The target is a transcriptional regulator from Segeticoccus rhizosphaerae.

Target sequence: MSAATEGLDSLIHAPARLRIMVTLAGIGADNTLSFARLQQLLDLTAGNRITHLRKLDEGGYVEMAKSRRRGSTETSVHITSAGQAAFDRYRHTLTELLGEA

Starting antibody Fv, with heavy and light chains each numbered sequentially: VH: DVQLQESGPSLVKPSQTLSLTCSVTGDSVTDFPWSWIRKFPGNRLEYMGYVTSEESAVYNPSLKSRISITRDTSKNQYYLDLNSVTTEDTATYYCANYGGRYWGQGTLVTVSA VL: DIVLTQSPATLSVTPGNSVSLSCRASQSIGKDLHWYQQKSHESPRLLIKYTSRLLSGIPSRFRGRGRGTRFRLSINSVETEDFGMYFCQQAYSDIYTFGGGTKLEIK

Predicted complex (target, then binder):
């Protein structure tokens, strides 16, 4: 990212990915959201959503998984244990930067 | 297509610093946390740590006093420095993204007098 | 420190037969276990994430199951390309650990 954010995790520190991580960390690692519900809550464009979720999944911070509902399969998303730890570090670093301003 | 390539010396003397470079192509070094893993003789794998920003990394506690993992966005590379090596650090060293999807080919580093 | 114990250390199989590889964790790790394959002179290849999620391009004859402390990787109708080392890896903590591996070899 930029020199001003050198301590912030660059997988998290992007507008769309930060919004995804805030939402998923807020509901906790034991809870999931459907892909559709996450899109609805965040009002993201289709292309933007898929790319960012894929990067978070490939990066190990979220898991996209199939789930069943009334005989149909849907994709759900949750933060992983590693993702929660990374977000907590991100939050602490950001809080320190903002306090220093 | 994300590709990783390790480079650095194949032989290091005890007490010196082992320094390796991982060159990333096909994606930005900012796109993932990037890690170093090593495989000892006898097929034991050890996760060494990973870098998340230019100033932030997470290390295996067993290595924390000797290890540094850093990255350089302008060169699209990240690095391993392992200080004060002994013959017990002889291993094949791999770079990989934290999620485990992308791996380099590995480089054998022998620590020997 | 999460220790993963793989068994057996070596498994001999005739192509066409099925096998199952075991991984046991020293504490509960939920479903946070990955499986890798490593053939001679190659880097590890991620096969399965989070116990049972098969990666794109991995043949459907590979299947993972388990939860908590006990996990298995099954290969239905082993093919000659499947021989090599198999490692489990926990993804429960920030710093991953690996099992000692199972060598799958031709009988």
């Amino acid at each position: 990212m930029s020199a001003a954010t050198e301590g912030l995790d660059s997988l998290i520190h992007a507008p769309a990915r930060l919004r995804i991580m805030v939402t998923l960390a807020g509901i906790g690692a034991d809870n999931t959201l459907s892909f559709a519900r996450l899109q609805q809550l965040l009002d993201l464009t289709a292309g933007n959503r898929i790319t960012h979720l894929r990067k978070l999944d490939e990066g190990g911070y979220v898991e996209m998984a199939k789930s069943r509902r009334r005989g149909s399969t849907e994709t759900s998303v949750h933060i992983t244990s590693a993702g929660q730890a990374a977000f907590d570090r991100y939050r602490h670093t950001l809080t320190e930067l903002l306090g220093e301003a | 297509d994300v590709q990783l390539q390790e480079s650095g010396p194949s032989l290091v003397k005890p007490s010196q610093t082992l320094s390796l470079t991982c060159s990333v192509t096909g994606d930005s070094v900012t796109d993932f946390p990037w890690s170093w893993i090593r495989k000892f003789p006898g097929n034991r794998l050890e996760y060494m740590g990973y870098v998340t920003s230019e100033e932030s990394a997470v290390y295996n506690p067993s290595l924390k006093s000797r290890i540094s993992i850093t990255r350089d966005t302008s060169k699209n590379q990240y690095y391993l420095d392992l200080n004060s090596v002994t013959t017990e650090d002889t291993a094949t060293y791999y770079c990989a993204n934290y999620g485990g999807r992308y791996w380099g080919q590995g480089t054998l580093v022998t620590v020997s007098a | 420190d999460i220790v993963l114990t793989q068994s057996p250390a070596t498994l001999s199989v005739t192509p066409g037969n099925s096998v199952s590889l075991s991984c046991r964790a020293s504490q509960s790790i939920g479903k946070d276990l990955h499986w890798y394959q490593q053939k001679s002179h190659e880097s590890p290849r991620l096969l399965i994430k989070y116990t049972s999620r098969l990666l794109s391009g991995i043949p459907s004859r590979f299947r993972g199951r388990g939860r908590g402390t006990r996990f298995r990787l099954s290969i239905n109708s082993v093919e000659t390309e499947d021989f090599g080392m198999y490692f489990c890896q926990q993804a429960y903590s920030d710093i991953y650990t690996f099992g000692g591996g199972t060598k799958l070899e031709i009988k």

All structures and binding outcomes here are computational estimates, and none has been measured.

## Heavy S53D

Problem: Heavy S53, in CDR-H2, hydrogen bonds to the backbone of target E6 and rests against G7. If we make S53D, do we lose predicted affinity?

Solution: Yes, predicted affinity falls steeply, and the model cannot place the variant with confidence. Aspartate probably brings unwelcome negative charge to a stretch that already holds target E6 and D9. The starting design remains our reference.

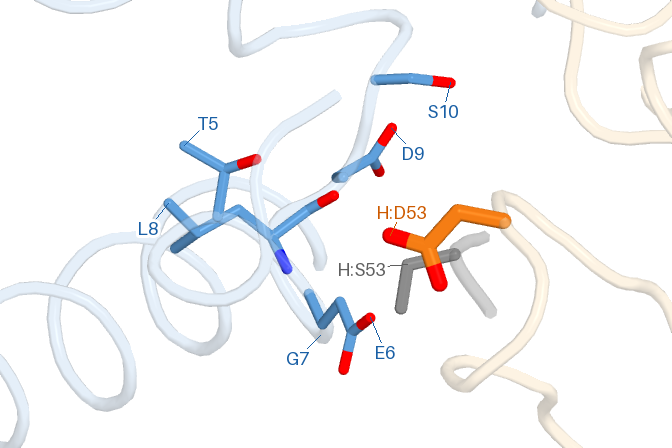
Heavy S53D beside target residues T5 to S10, with the old side chain gray, the new one orange and the target blue. These views use one predicted model apiece and draw its polar contacts as dashes; the discussion ignores those that don't recur across predictions.

## Heavy P33G and Y98W

Problem: Heavy P33, in CDR-H1, lies against target L11 and Y61, while heavy Y98, in CDR-H3, meets target Y61 and A82. Would P33G with Y98W likely compromise the binder's modelled hold?

Solution: Yes, likely compromising it severely. No reliable pose emerges, and we keep neither swap. Glycine may loosen the loop and give up nonpolar contact, or tryptophan may be too bulky; the pair cannot tell us which.

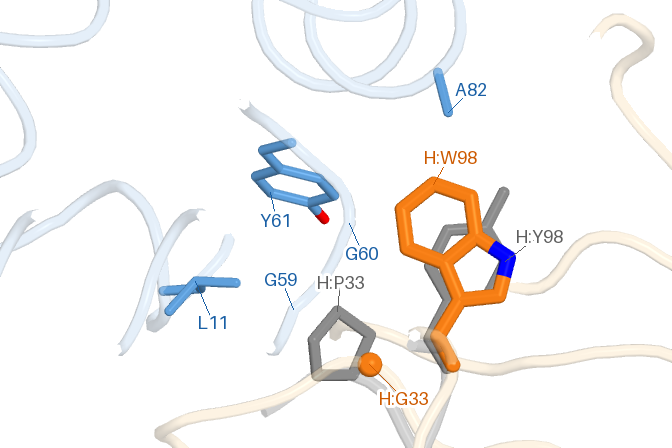
Heavy P33G and Y98W with target L11, G59, G60, Y61 and A82.

## Heavy T30S and P33M

Problem: Heavy T30, also in CDR-H1, forms a backbone hydrogen bond to target S10, and heavy P33 contacts target L11 and Y61. Does the variant with T30S and P33M show enhanced predicted affinity over the reference?

Solution: No, it is greatly diminished, and the pose is uncertain. Serine could in principle keep a backbone bond, so suspicion falls on replacing proline's compact ring, though this variant does not separate the two. The reference stands.

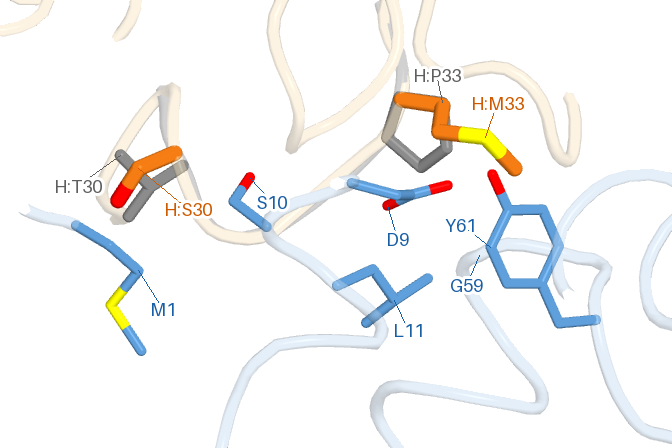
Heavy T30S and P33M laid onto the earlier design's pose, near target S10, L11 and Y61.

## Light D32N

Problem: Light D32, in CDR-L1, only grazes target S81. Determine whether the D32N variant retains, exceeds, or falls short of the reference's predicted binding.

Solution: It falls far short in the prediction, so we keep aspartate. Asparagine is nearly the same shape, lacks the charge and grazes target S81 just as lightly. The contacts do not explain this loss.

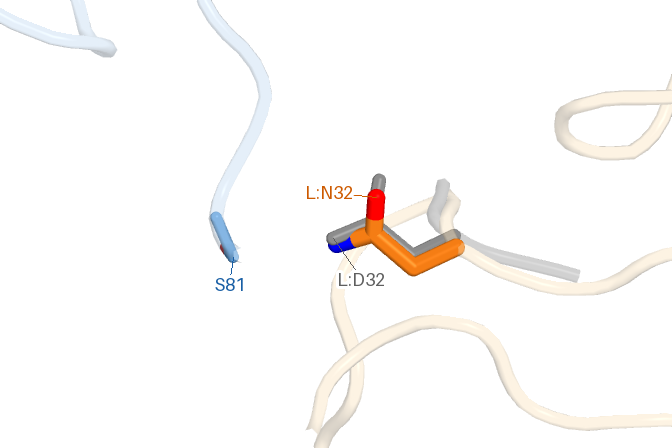
Light D32N next to target S81.

## Heavy F32I and Y98F

Problem: Heavy F32, in CDR-H1, leans on target K55, E58 and G59, and heavy Y98 on target Y61 and A82. What does combining F32I and Y98F do to predicted affinity?

Solution: It reduces predicted affinity sharply, and both swaps are dropped. Heavy I32 now touches target L11 and G59, while heavy F98 retains only A82. Target E58 loses its salt bridge with heavy R101 and ends up near the like charge of heavy D27. Heavy T52 also loses contact with target D9, and heavy E55 its backbone bond to target E6. Such scattered changes suggest that the binder sits differently, but we cannot blame either swap alone.

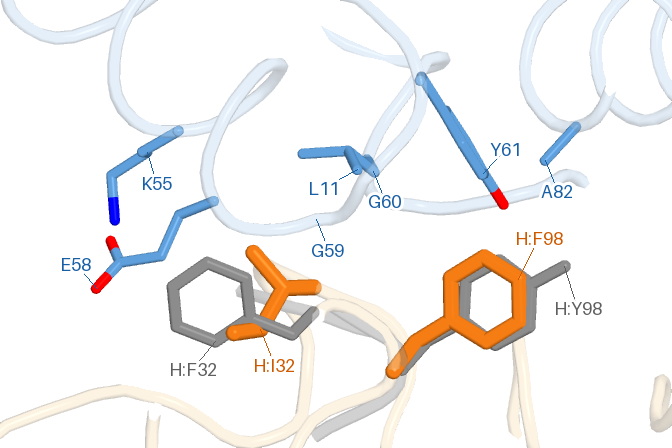
Heavy F32I and Y98F among target L11, K55, E58, G59, Y61 and A82.

## Heavy R101S

Problem: Heavy R101, in CDR-H3, forms a salt bridge with target E58. Is the R101S variant a predicted improvement over the reference?

Solution: No, it is on par, and the reference is unchanged. Serine scarcely reaches target E58, so the salt bridge apparently contributes little overall. A charge pair can cost about as much in displaced water as it returns.

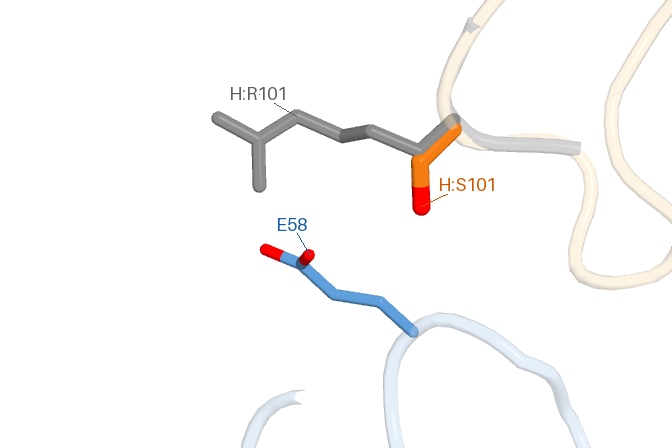
Heavy R101S beside target E58.

## Heavy P33G and Y50M

Problem: Heavy P33 sits against target L11 and Y61, and heavy Y50, in CDR-H2, hydrogen bonds to target R89. If we make P33G and Y50M, do we lose predicted affinity?

Solution: Yes, a great deal, and no trustworthy pose remains. Methionine has no hydroxyl to offer target R89, and glycine again removes the proline ring. Either could be responsible, and neither is kept.

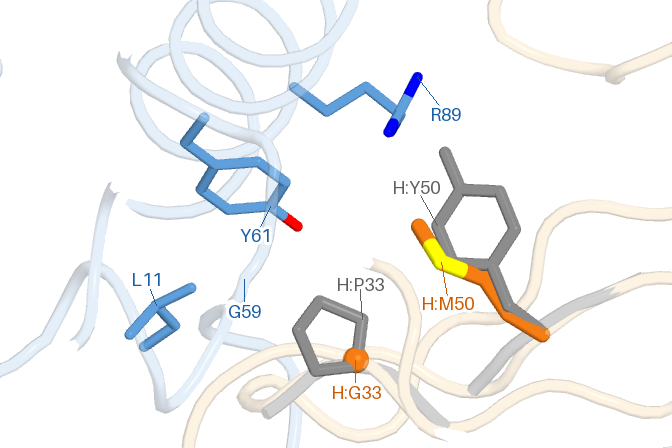
Heavy P33G and Y50M laid onto the earlier design's pose, with target L11, G59, Y61 and R89.

## Heavy P33M

Problem: Take heavy P33 by itself, still nestled against target L11 and Y61. Would P33M likely compromise the modelled hold?

Solution: Yes, badly, leaving the model unsure where the binder sits. This swap is enough for a large predicted loss without T30S. Methionine is nonpolar too, so proline probably supplies something more specific: a compact shape and a constrained backbone. Proline stays.

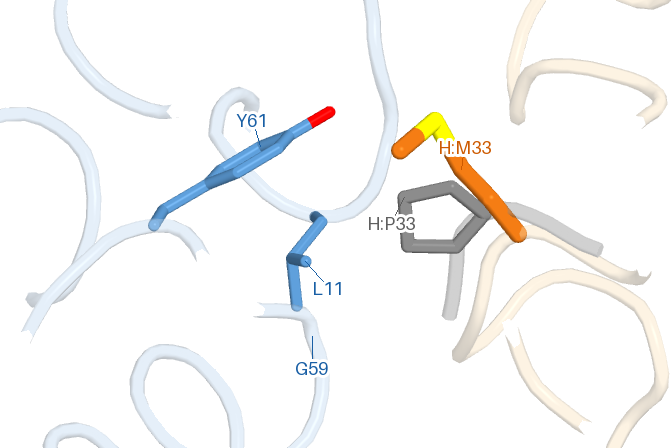
Heavy P33M with target L11, G59 and Y61.

## Heavy S53T and light R53T

Problem: Heavy S53 touches target G7 and bonds to the E6 backbone. Light R53, in CDR-L2, forms a salt bridge with target D57 and a hydrogen bond to the M64 backbone. Does the variant with heavy S53T and light R53T show enhanced predicted affinity?

Solution: No, it is much diminished, with no dependable pose, and we discard both swaps. On the light chain, threonine lacks arginine's reach and charge; on the heavy chain, its extra methyl may crowd the target backbone. Their effects remain entangled.

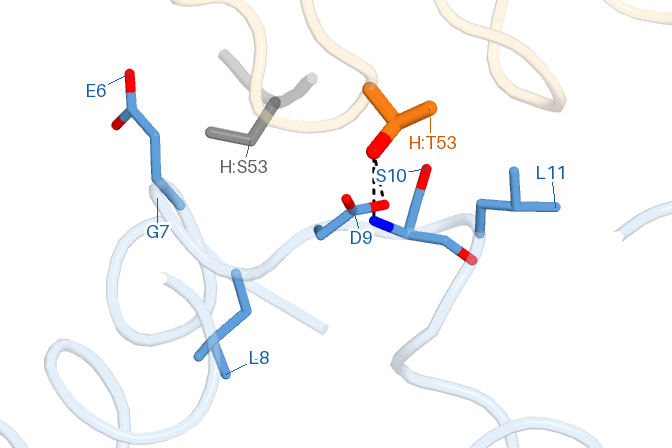
Heavy S53T alongside target residues E6 to L11.

## Heavy E54D

Problem: Heavy E54, in CDR-H2, shares a backbone-to-backbone hydrogen bond with target E6. Determine whether the E54D variant retains, exceeds, or falls short of the reference's predicted binding.

Solution: It falls short by a wide predicted margin and has no convincing pose. A backbone bond does not explain why one methylene should matter. Perhaps the shorter side chain holds its charge too near the target's acidic residues, or alters the loop's shape. We keep glutamate.

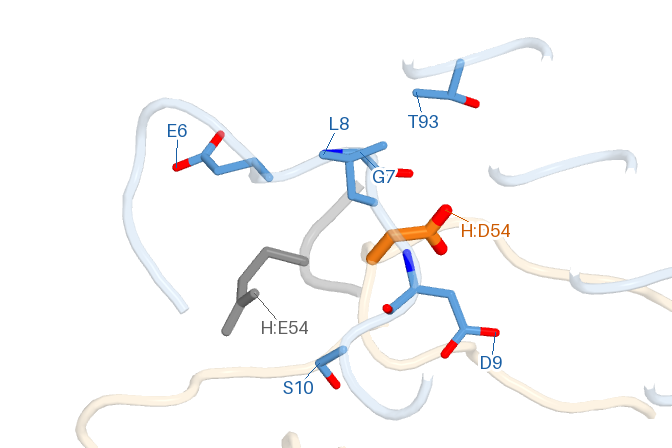
Heavy E54D laid onto the earlier design's pose, near target E6 to S10 and T93.

## Heavy R101Y

Problem: Return to heavy R101 and its salt bridge with target E58. What does R101Y do to predicted affinity?

Solution: It raises predicted affinity, and this variant becomes the reference. Tyrosine lays its ring against target E58 and hydrogen bonds to D57, while light R53 gains a salt bridge with target E63. Since serine matches arginine here, the position seems to have little need of charge and to benefit from a broad ring with a hydroxyl at its tip.

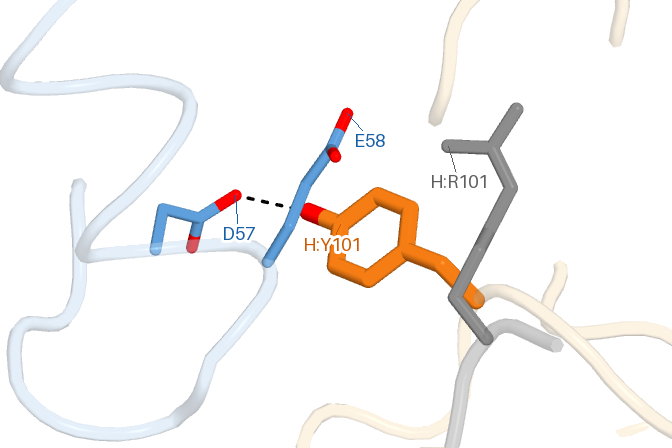
Heavy R101Y with target D57 and E58.

## Heavy F32S and light Y92K

Problem: Heavy F32 covers target K55, E58 and G59, whereas light Y92, in CDR-L3, just brushes target S81. Is the variant with heavy F32S and light Y92K a predicted improvement over the reference?

Solution: Yes, an improvement, and both swaps carry forward. Neither new residue touches much: heavy S32 skims target L11, and light K92 skims target S81. However, heavy D31 trades its salt bridge with target K55 for a hydrogen bond to S10, and heavy S53 gains contact with target D9. The heavy loops may be settling more comfortably, though neither swap can claim the credit alone.

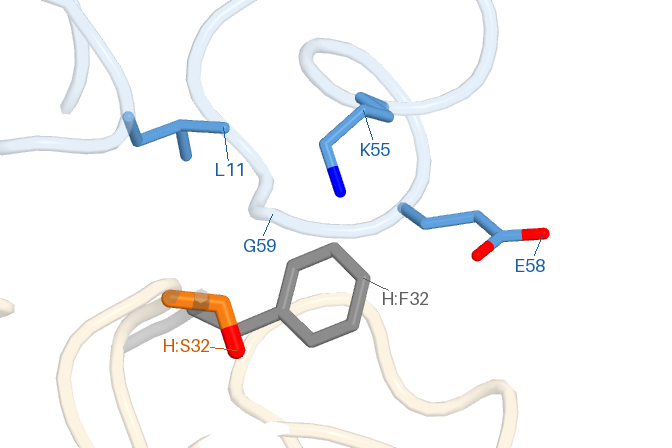
Heavy F32S with target L11, K55, E58 and G59.

## Heavy V58F

Problem: Heavy V58, in CDR-H2, has no lasting contact with the target. If we make V58F, do we lose predicted affinity?

Solution: No, we gain it, and this variant is the new reference. Phenylalanine reaches target R89, and light K92 picks up a backbone hydrogen bond to target S81. An aromatic face suits arginine's flat, positively charged end, which plausibly explains the benefit.

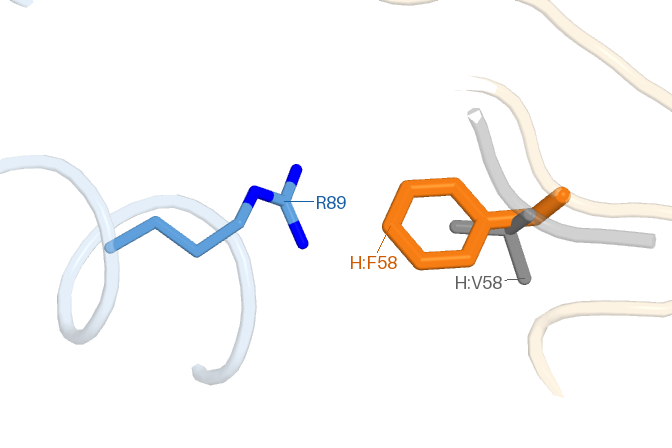
Heavy V58F beside target R89.

## Heavy Y101G

Problem: Heavy Y101 now lies against target D57 and E58 and hydrogen bonds to D57. Would Y101G likely compromise the modelled hold?

Solution: Yes, likely compromising it heavily, so tyrosine stays. Glycine makes no stable contact, and neighboring heavy Y102 loses both its hydrogen bond and its packing with target E58. Light K49 gains a salt bridge and a hydrogen bond with target D57, evidently too little to compensate. Serine's earlier tolerance was judged against arginine; here we surrender tyrosine's contacts, and glycine may also make the loop floppier.

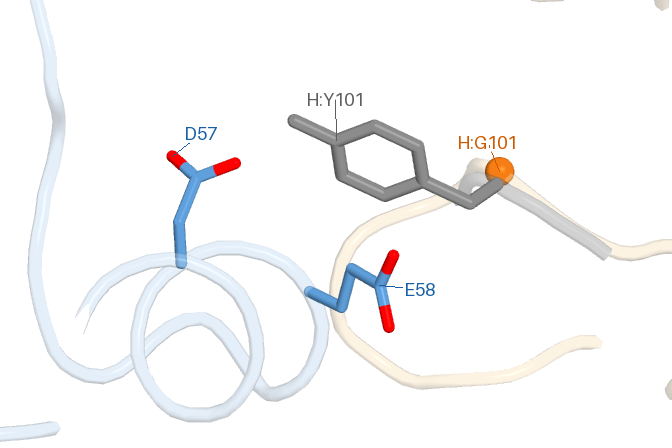
Heavy Y101G with target D57 and E58.

## Heavy T30S

Problem: Heavy T30 still makes its backbone hydrogen bond to target S10. Does the T30S variant show enhanced predicted affinity over the reference?

Solution: No, it is comparable, and the reference keeps threonine. Serine preserves the same bond, so the methyl group appears dispensable. This fits the earlier finding that heavy P33M causes a large predicted loss unaided.

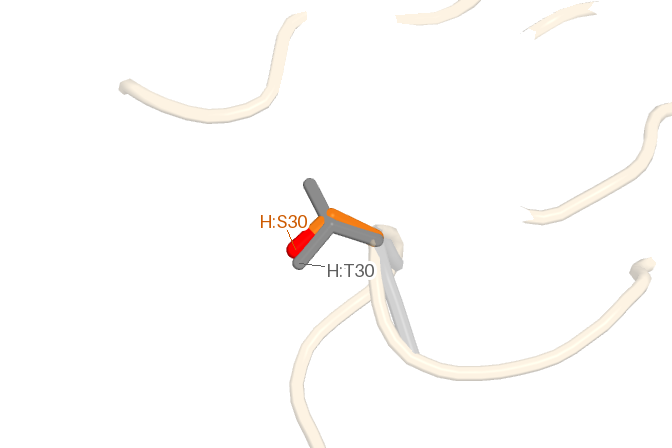
Heavy T30S, with no target residue close enough to be drawn.

## Light Y50P and D94R

Problem: Light Y50, in CDR-L2, rests on target E63, A65 and H78, and light D94, in CDR-L3, now rests on target A82. Determine whether the variant with Y50P and D94R retains, exceeds, or falls short of the reference's predicted binding.

Solution: It retains the predicted binding, and neither swap is adopted. Light P50 touches target E63, M64 and A65. Light R94 spreads over target S81, A82 and A85 but approaches the like charge of R89. Heavy S56 gains contact with target R89, and light D32 bonds to target H78 while nearing the acidic E63, which loses its salt bridge with light R53. Gains and losses may simply cancel.

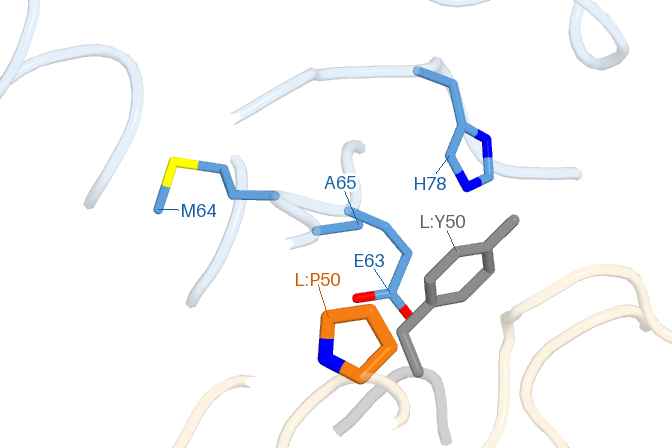
Light Y50P with target E63, M64, A65 and H78.

## What this target wants from a binder

The best design carries heavy F32S, V58F and R101Y with light Y92K. It has a confidently modelled interface and is predicted to bind far better than the start.

Final sequence: VH: DVQLQESGPSLVKPSQTLSLTCSVTGDSVTDSPWSWIRKFPGNRLEYMGYVTSEESAFYNPSLKSRISITRDTSKNQYYLDLNSVTTEDTATYYCANYGGYYWGQGTLVTVSA VL: DIVLTQSPATLSVTPGNSVSLSCRASQSIGKDLHWYQQKSHESPRLLIKYTSRLLSGIPSRFRGRGRGTRFRLSINSVETEDFGMYFCQQAKSDIYTFGGGTKLEIK

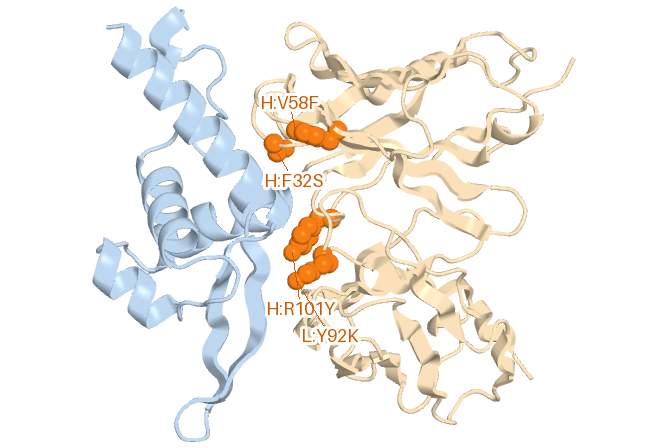
The whole final complex, with the target pale blue, the binder pale orange and side chains that differ from the start as orange spheres.

The predictions favor aromatic side chains against this target's charged residues: tyrosine at heavy 101 for target D57 and E58, and phenylalanine at heavy 58 for target R89. They also favor proline at heavy 33, finally modelled against target G59 and Y61. Near target G7 to S10, they favor keeping heavy S53, which now hydrogen bonds to D9, and heavy E54, which also forms a salt bridge with R89. Heavy 30 accepts threonine or serine, and heavy S32 and light K92 are supported only as a pair.

Other contacts look worth preserving, though none is tested alone. Heavy N97, G99 and Y102 hydrogen bond to target E58, and heavy Y98 meets target G60 and A82. Light K49 and R53 supply positive charge for target E63, with R53 also reaching D57.

The predictions argue against aspartate at heavy 53 or 54, methionine at heavy 33, glycine at heavy 101 and asparagine at light 32. Even a conservative swap, or one at a residue with hardly any contact, can carry a large predicted cost.